# Reading side-chain replacements in a minibinder for CspLA

The target is the cold shock-like protein CspLA from Pseudonocardia.

Target sequence: MRMHAGTVQWFDDQSGVGAIETDDGPVLPVSRARIDGGGGQSLVAGEAVRFDVHDGPDGPEVERVYTR

Starting binder sequence: SEREERIAAVLRLLRLIAAKAQKGELSLKSAKRVILRIVEELLDDYDERIEALDLAIEELKGKDEVLVEVFKEVKEKVKEKHAAQ

Predicted starting complex, target first:
Amino acid sequence: MRMHAGTVQWFDDQSGVGAIETDDGPVLPVSRARIDGGGGQSLVAGEAVRFDVHDGPDGPEVERVYTR
Amino acid sequence: SEREERIAAVLRLLRLIAAKAQKGELSLKSAKRVILRIVEELLDDYDERIEALDLAIEELKGKDEVLVEVFKEVKEKVKEKHAAQ
């Protein structure tokens, strides 16, 4: 499992989806179910996060996001 | 209705993505990935996915033809994945 770093671009609490600006790659979508790290499974825009990915049919997909 | 609420919620997010792409905060390639994930994550029904994308396309026609094409490409991807089932 390879850890990546990025910054939360946006997160919509109502729908539970958002996007992460990855440090070395594209902006990737994320869902509430993938958030791990205490608190209410939410992300804050501008927050630094670490995440792992798995290979998907259209490139890397976020497996889990860690908010610390 | 619940259906209308689901589609409206998705359309709100699609407008957000369009705006970010227009401001250069999101590449067109990344926009397609995010749009596809939004419709797949929030709408289980194929017809709802198509309707949400069509509503976004109609709002952009005549205003931003580059983004119209982006949303049309995602719509075609949704159709291709549906036909493969």

All structures here are computer models, and every effect on binding is predicted from them rather than measured.

## Leu26 to Met

The binder's Leu26 sits in a loop and rests against the target's Val27. Would you rate its replacement with Met as positive, negative or null for affinity?

Strongly positive, the prediction says, and this mutant becomes the parent, the design on which further replacements are made and judged. Met26 still rests on Val27, while the binder's Arg37 trades a salt bridge with target Glu61 for a hydrogen bond to target Ser31. These contacts hardly explain so large a gain, though the loop may accommodate a bulky, branched leucine poorly.

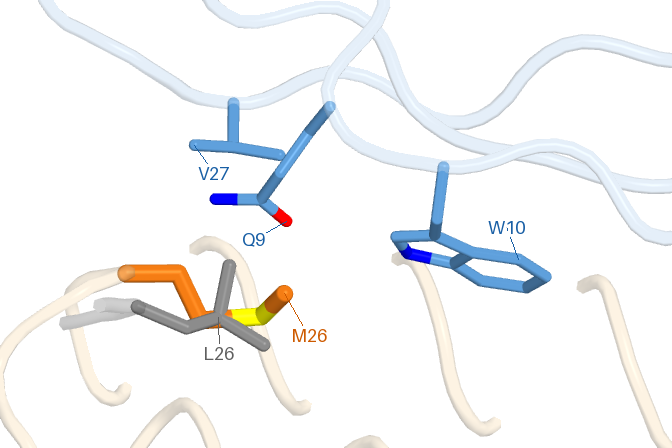
Leu26 to Met, with the old side chain gray, the new one orange, and the target's Gln9, Trp10 and Val27 blue. These views use one predicted model apiece and draw its polar contacts as dashes; a bond that most other predictions lack is treated as absent in the text.

## Asp47 to Glu

Asp47, in the binder's third helix, has no lasting contact with the target. Should a mutant with Glu here keep, gain or lose binding?

It is expected to keep it, and the parent stays. Glu47 also makes no steady contact, and the binder's Arg37 loses its hydrogen bond to target Ser31 at no evident cost. Keeping the same charge away from the interface probably changes little.

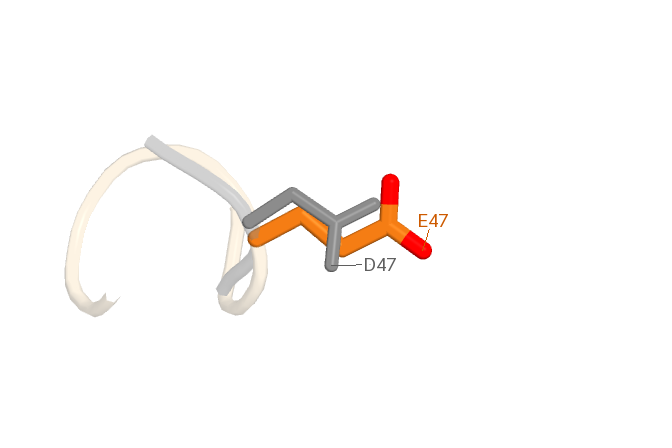
Asp47 to Glu, with no target residue near enough to be drawn.

## Ala9 to Ser and Glu25 to Arg

The binder's Ala9, in the first helix, makes no steady target contact, while its loop residue Glu25 forms a backbone hydrogen bond to target Gln9. Do Ser9 and Arg25 together improve affinity?

Yes, predicted affinity improves, and both replacements are carried forward. Ser9 grazes target Gln14, and Arg25 keeps the backbone bond while adding a salt bridge to target Glu21. Removing a negative charge near Glu21 may help, but neither replacement can take the credit alone.

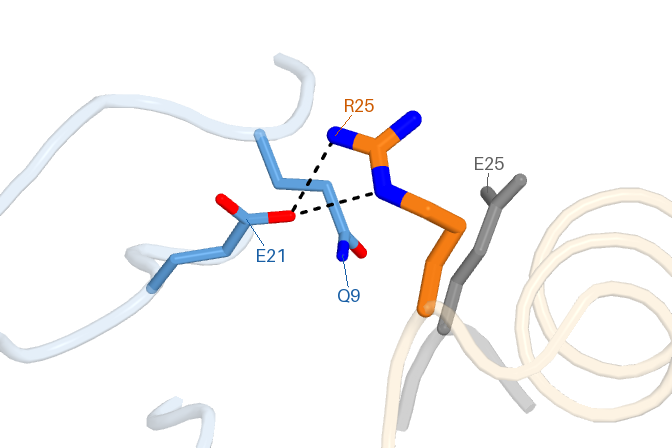
Glu25 to Arg beside the target's Gln9 and Glu21.

## Arg25 to Glu and Val34 to Thr

The parent's Arg25 pairs with target Glu21, and its Val34, in the second helix, lies against target Val27 and Pro29. Does a mutant with Glu25 and Thr34 bind more tightly than the parent?

No, it is predicted to bind far less tightly and is set aside. The salt bridge disappears, and Thr34 touches only Pro29. Threonine resembles valine in shape but brings a hydroxyl to a nonpolar patch, which plausibly adds to any cost of restoring Glu25.

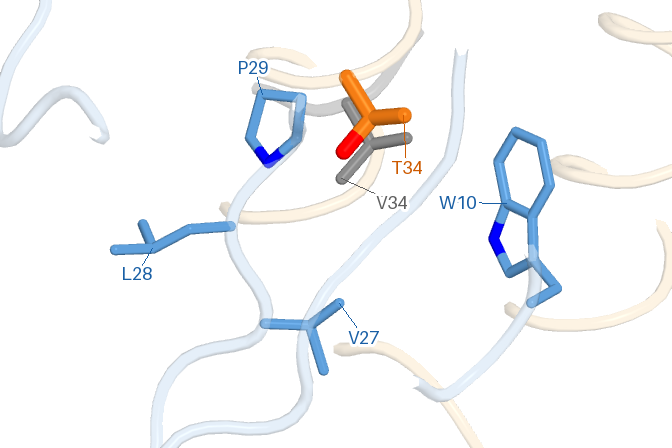
Val34 to Thr among the target's Trp10, Val27, Leu28 and Pro29.

## Arg33 to Gln

Arg33, in the binder's second helix, lies along target Leu28, Pro29 and Pro60. With Gln in its place, does binding match, exceed or fall short of the parent's?

It roughly matches it in the model, so Arg33 stays. Gln33 touches Pro29 and hydrogen-bonds to the backbone of Pro60, which may make up for the packing it gives away.

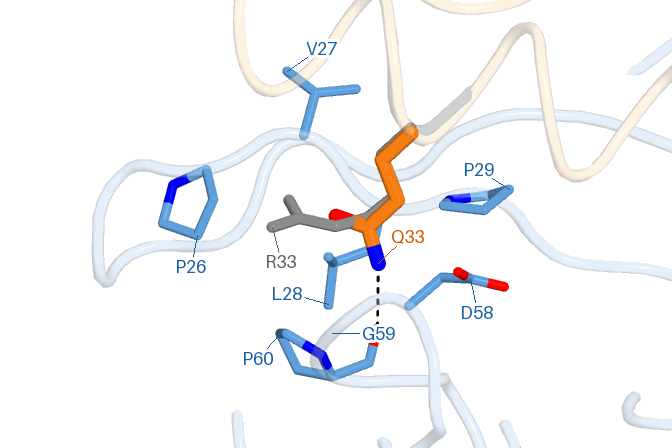
Arg33 to Gln near the target's Leu28, Pro29 and Pro60.

## Arg37 to Phe

Arg37, also in the binder's second helix, touches target Pro29 and forms a salt bridge with target Glu61. Is replacing it with Phe positive, negative or null for affinity?

Positive, by prediction, and this mutant becomes the parent. The ring settles against target Val17, Pro29, Val30 and Ser31, while the binder's Arg33 shifts to hydrogen bonds with the backbone of target Asp58 and Pro60. Covering this largely nonpolar strand surface seems to be worth more than the lost charge pair.

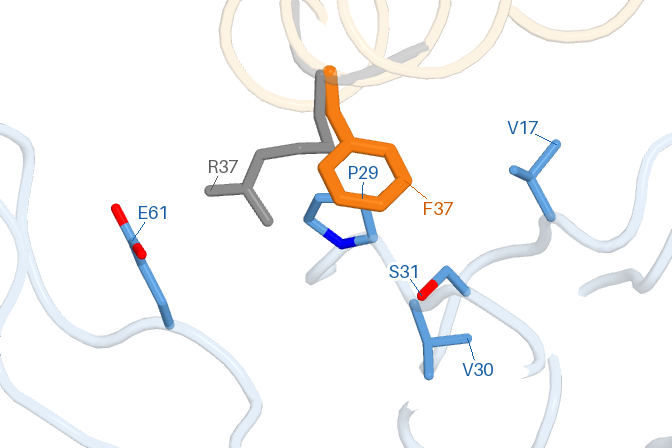
Arg37 to Phe with the target's Val17, Pro29, Val30, Ser31 and Glu61.

## Arg25 to Gln

The binder's Arg25 reaches target Gln9 through its backbone and target Glu21 through its charge. Would you expect a Gln25 mutant to keep, gain or lose binding?

It is predicted to keep it, and the parent is unchanged. The backbone bond survives and the salt bridge goes, suggesting that a positive charge is dispensable here.

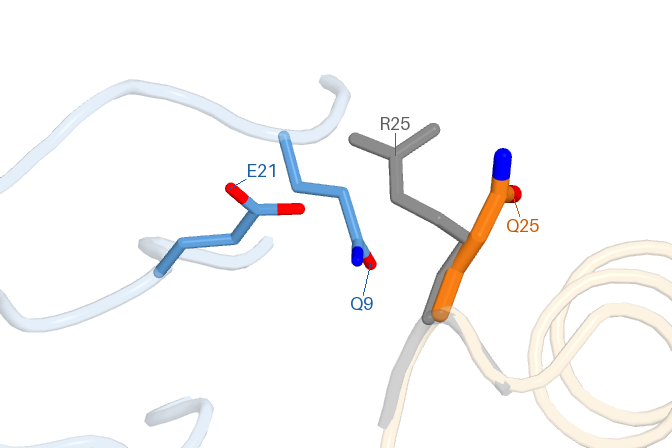
Arg25 to Gln beside the target's Gln9 and Glu21.

## Val34 to Asp

The parent's Val34 sits against target Pro29. Can you tell whether replacing it with Asp improves affinity?

Computed affinity drops sharply, so Val34 stays. The model finds no reliable placement for this mutant, leaving no contacts to interpret. A likely cause is the cost of stripping water from a carboxylate to press it against a nonpolar surface.

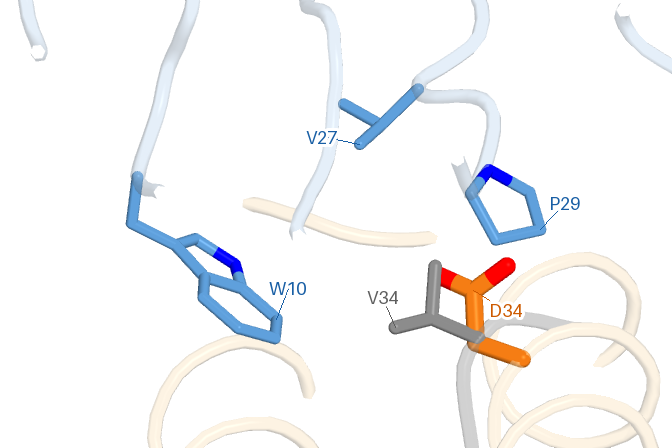
Val34 to Asp near the target's Trp10, Val27 and Pro29.

## Arg33 to Leu and Lys77 to Arg

The binder's Arg33 bonds to the backbone of target Asp58 and Pro60, and its Lys77, in the fourth helix, just brushes Asp58. Do Leu33 and Arg77 make it bind more tightly?

No, about as tightly in the prediction, and neither is kept. Leu33 contacts target Pro29 and Asp58, while the binder's Arg77 and Lys81 both form salt bridges with Asp58. Charge pairs on a target loop may add little because water competes for them, or they may offset the lost hydrogen bonds.

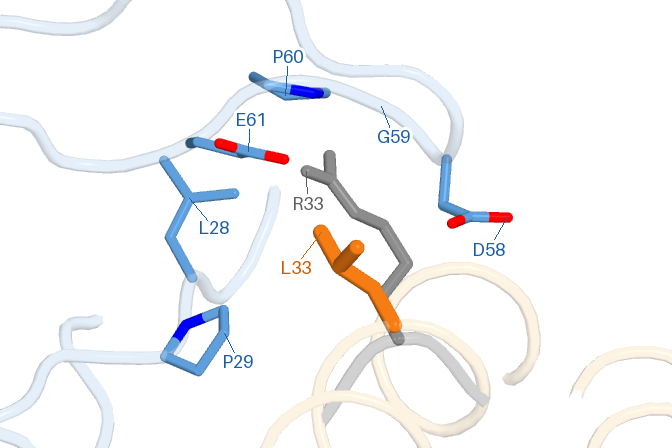
Arg33 to Leu near the target's Pro29, Asp58 and Pro60.

## Met26 to Ser

Met26, in the binder's loop, leans on target Val27. Does a Ser26 mutant retain, exceed or fall short of the parent's binding?

It retains the modelled binding, and Met26 remains in the parent. Ser26 scarcely reaches Val27, while the binder's Ile38 gains contact with target Trp10. Since so small a residue suffices, the earlier gain may owe more to removing leucine than to adding methionine.

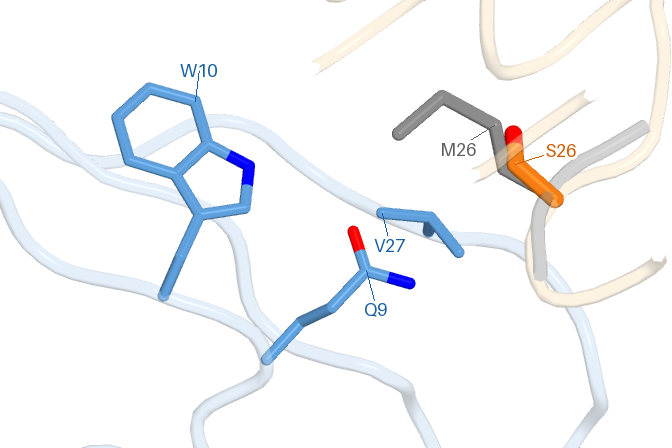
Met26 to Ser with the target's Gln9, Trp10 and Val27.

## Arg25 to His

The parent's Arg25 has its backbone bond to target Gln9 and its salt bridge to target Glu21. How would you rate His here: positive, negative or null?

Null, as computed, so the parent stands. Like glutamine, histidine preserves only the backbone bond, a contact that needs no particular side chain.

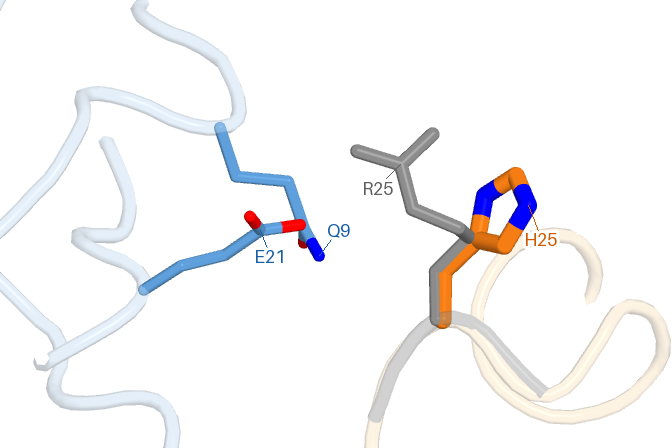
Arg25 to His beside the target's Gln9 and Glu21.

## Glu41 to Ser

Glu41, in the binder's second helix, rests against target Val17. Is a Ser41 mutant likely to keep, gain or lose binding?

It is expected to keep it, and the replacement is not adopted. Ser41 only skims Val17, and the binder's Ile38 picks up target Trp10. An acidic side chain lying against a valine probably contributes little to begin with.

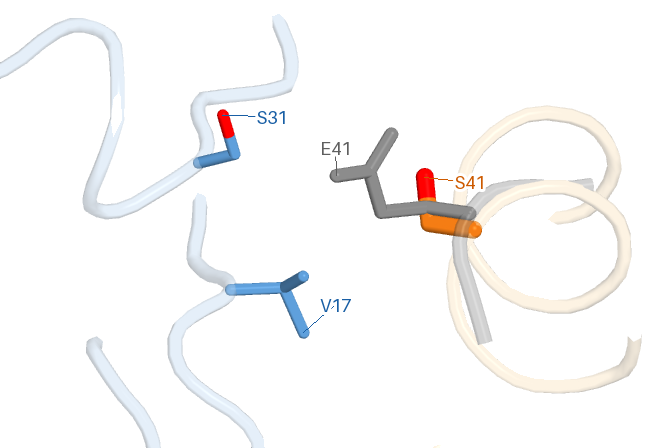
Glu41 to Ser near the target's Val17 and Ser31.

## Val34 to Trp

The binder's Val34 makes a nonpolar contact with target Pro29. Does Trp, with its larger nonpolar surface, improve affinity?

No, predicted affinity falls steeply, and valine is retained. No dependable bound arrangement emerges for this mutant. The indole ring is presumably too large for the space between the binder's helix and the target's strands.

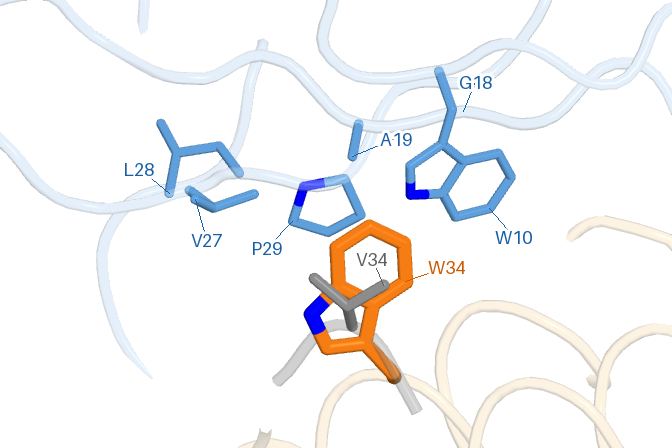
Val34 to Trp among the target's Trp10, Ala19, Val27 and Pro29.

## Met26 to Tyr and Val34 to Tyr

In the parent, Met26 meets target Val27 and Val34 meets target Pro29. Does a mutant with Tyr at both positions bind more tightly?

No, far less tightly according to the model, and both are dropped. Tyr26 hydrogen-bonds to target Gln9 and Trp10, and Tyr34 touches target Trp10, Ala19, Leu28 and Pro29. However, the binder's Arg25 loses its backbone bond to Gln9, and its Ser30 lets go of Val27. Either ring, or both, may wedge the binder out of position despite the new contacts.

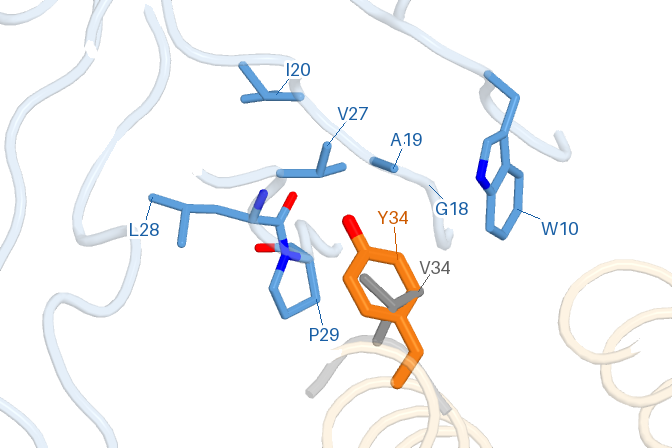
Val34 to Tyr among the target's Trp10, Ala19, Leu28 and Pro29.

## Ile17 to Val and Arg33 to Ile

Ile17, in the binder's first helix, presses against target Trp10, while its Arg33 bonds to the backbone of target Asp58 and Pro60. With Val17 and Ile33, does binding equal, exceed or fall short of the parent's?

Predicted binding is about equal, so the parent continues. Val17 hardly reaches Trp10, and Ile33 rests on target Pro29. The binder's Ile38 switches from target Val17 to Trp10, perhaps compensating for the shorter side chain.

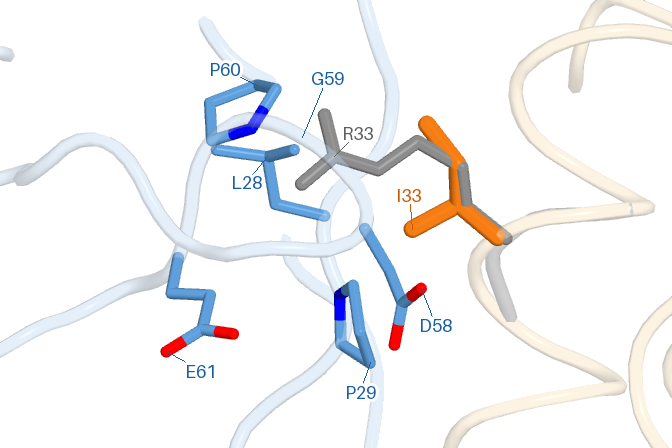
Arg33 to Ile near the target's Pro29, Asp58 and Pro60.

## Ser30 to Val and Val34 to Met

Ser30, in the binder's second helix, touches target Val27 and hydrogen-bonds to its backbone, and Val34, a turn along, meets target Pro29. Are Val at 30 and Met at 34 together positive, negative or null?

Negative, in the prediction, and neither is carried forward. The new valine still touches Val27 but has no hydroxyl for the bond. Met34 reaches target Trp10 as well as Pro29, while the binder's Leu16 loses Trp10 and its Lys20 and Arg25 lose target Gln9. The missing bond, crowding at position 34, or both could be responsible.

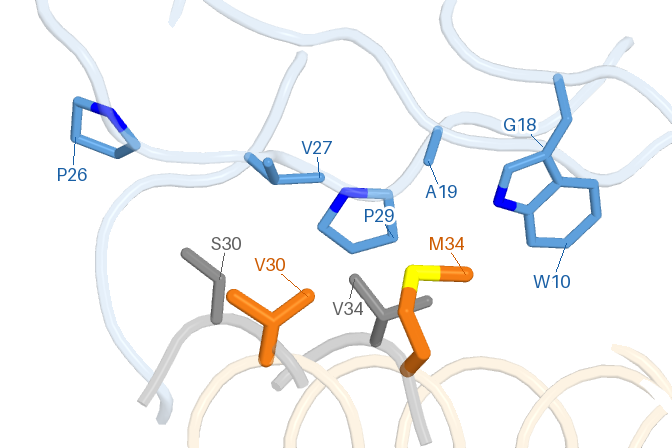
Ser30 to Val and Val34 to Met with the target's Trp10, Val27 and Pro29.

## Lys20 to Tyr and Arg33 to Leu

Lys20, in the binder's first helix, lies against target Gln9, and its Arg33 bonds to the backbone of target Asp58 and Pro60. Should a mutant with Tyr20 and Leu33 keep, gain or lose binding?

It is predicted to keep it, leaving the parent in place. Tyr20 contacts target Gln9 and Trp10 and hydrogen-bonds to the Gln9 backbone, while Leu33 rests on target Pro29. These contacts may merely balance the bonds that Arg33 provides.

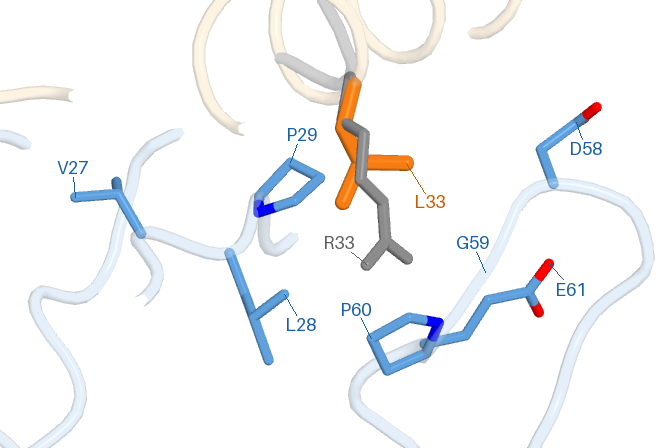
Arg33 to Leu with the target's Val27, Pro29, Asp58 and Pro60.

## What CspLA wants from a binder

The best design overall carries Ala9 to Ser, Glu25 to Arg, Leu26 to Met and Arg37 to Phe. It is predicted to bind far better than the starting design, and its interface is modelled with confidence.

Final binder sequence: SEREERIASVLRLLRLIAAKAQKGRMSLKSAKRVILFIVEELLDDYDERIEALDLAIEELKGKDEVLVEVFKEVKEKVKEKHAAQ

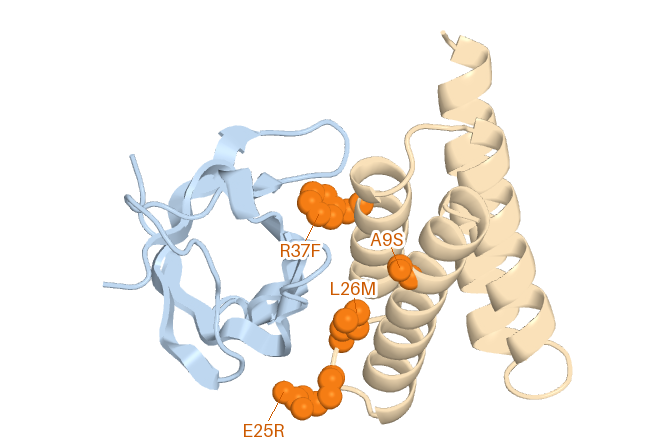
The whole final complex, with the target pale blue, the binder pale orange, and the side chains that differ from the start as orange spheres.

The predictions favor nonpolar cover for the target's strands. In the best design, the binder's Leu13, Leu16 and Ile17 gather around target Trp10, while its Phe37, Ile38 and Leu42 cover target Val17. At position 37, the aromatic ring is preferred to arginine and its salt bridge.

Binder position 34, facing target Pro29, appears the most demanding and favors a compact, nonpolar valine. Avoid Asp and Trp there. Thr, Tyr and Met are also suspect, although each is tested only alongside another replacement. The hydrogen bonds from binder Ser30 to the target's Val27 backbone, and from the binder's backbone at 25 to target Gln9, seem worth preserving.

In the binder's loop, the predictions favor Met over Leu at 26, with Ser doing about as well as Met. Position 25 accepts Arg, Gln or His, while Glu is doubtful so near target Glu21. Binder positions 33, 41 and 47 tolerate the replacements tried, and added salt bridges to target Asp58 bring no clear predicted gain.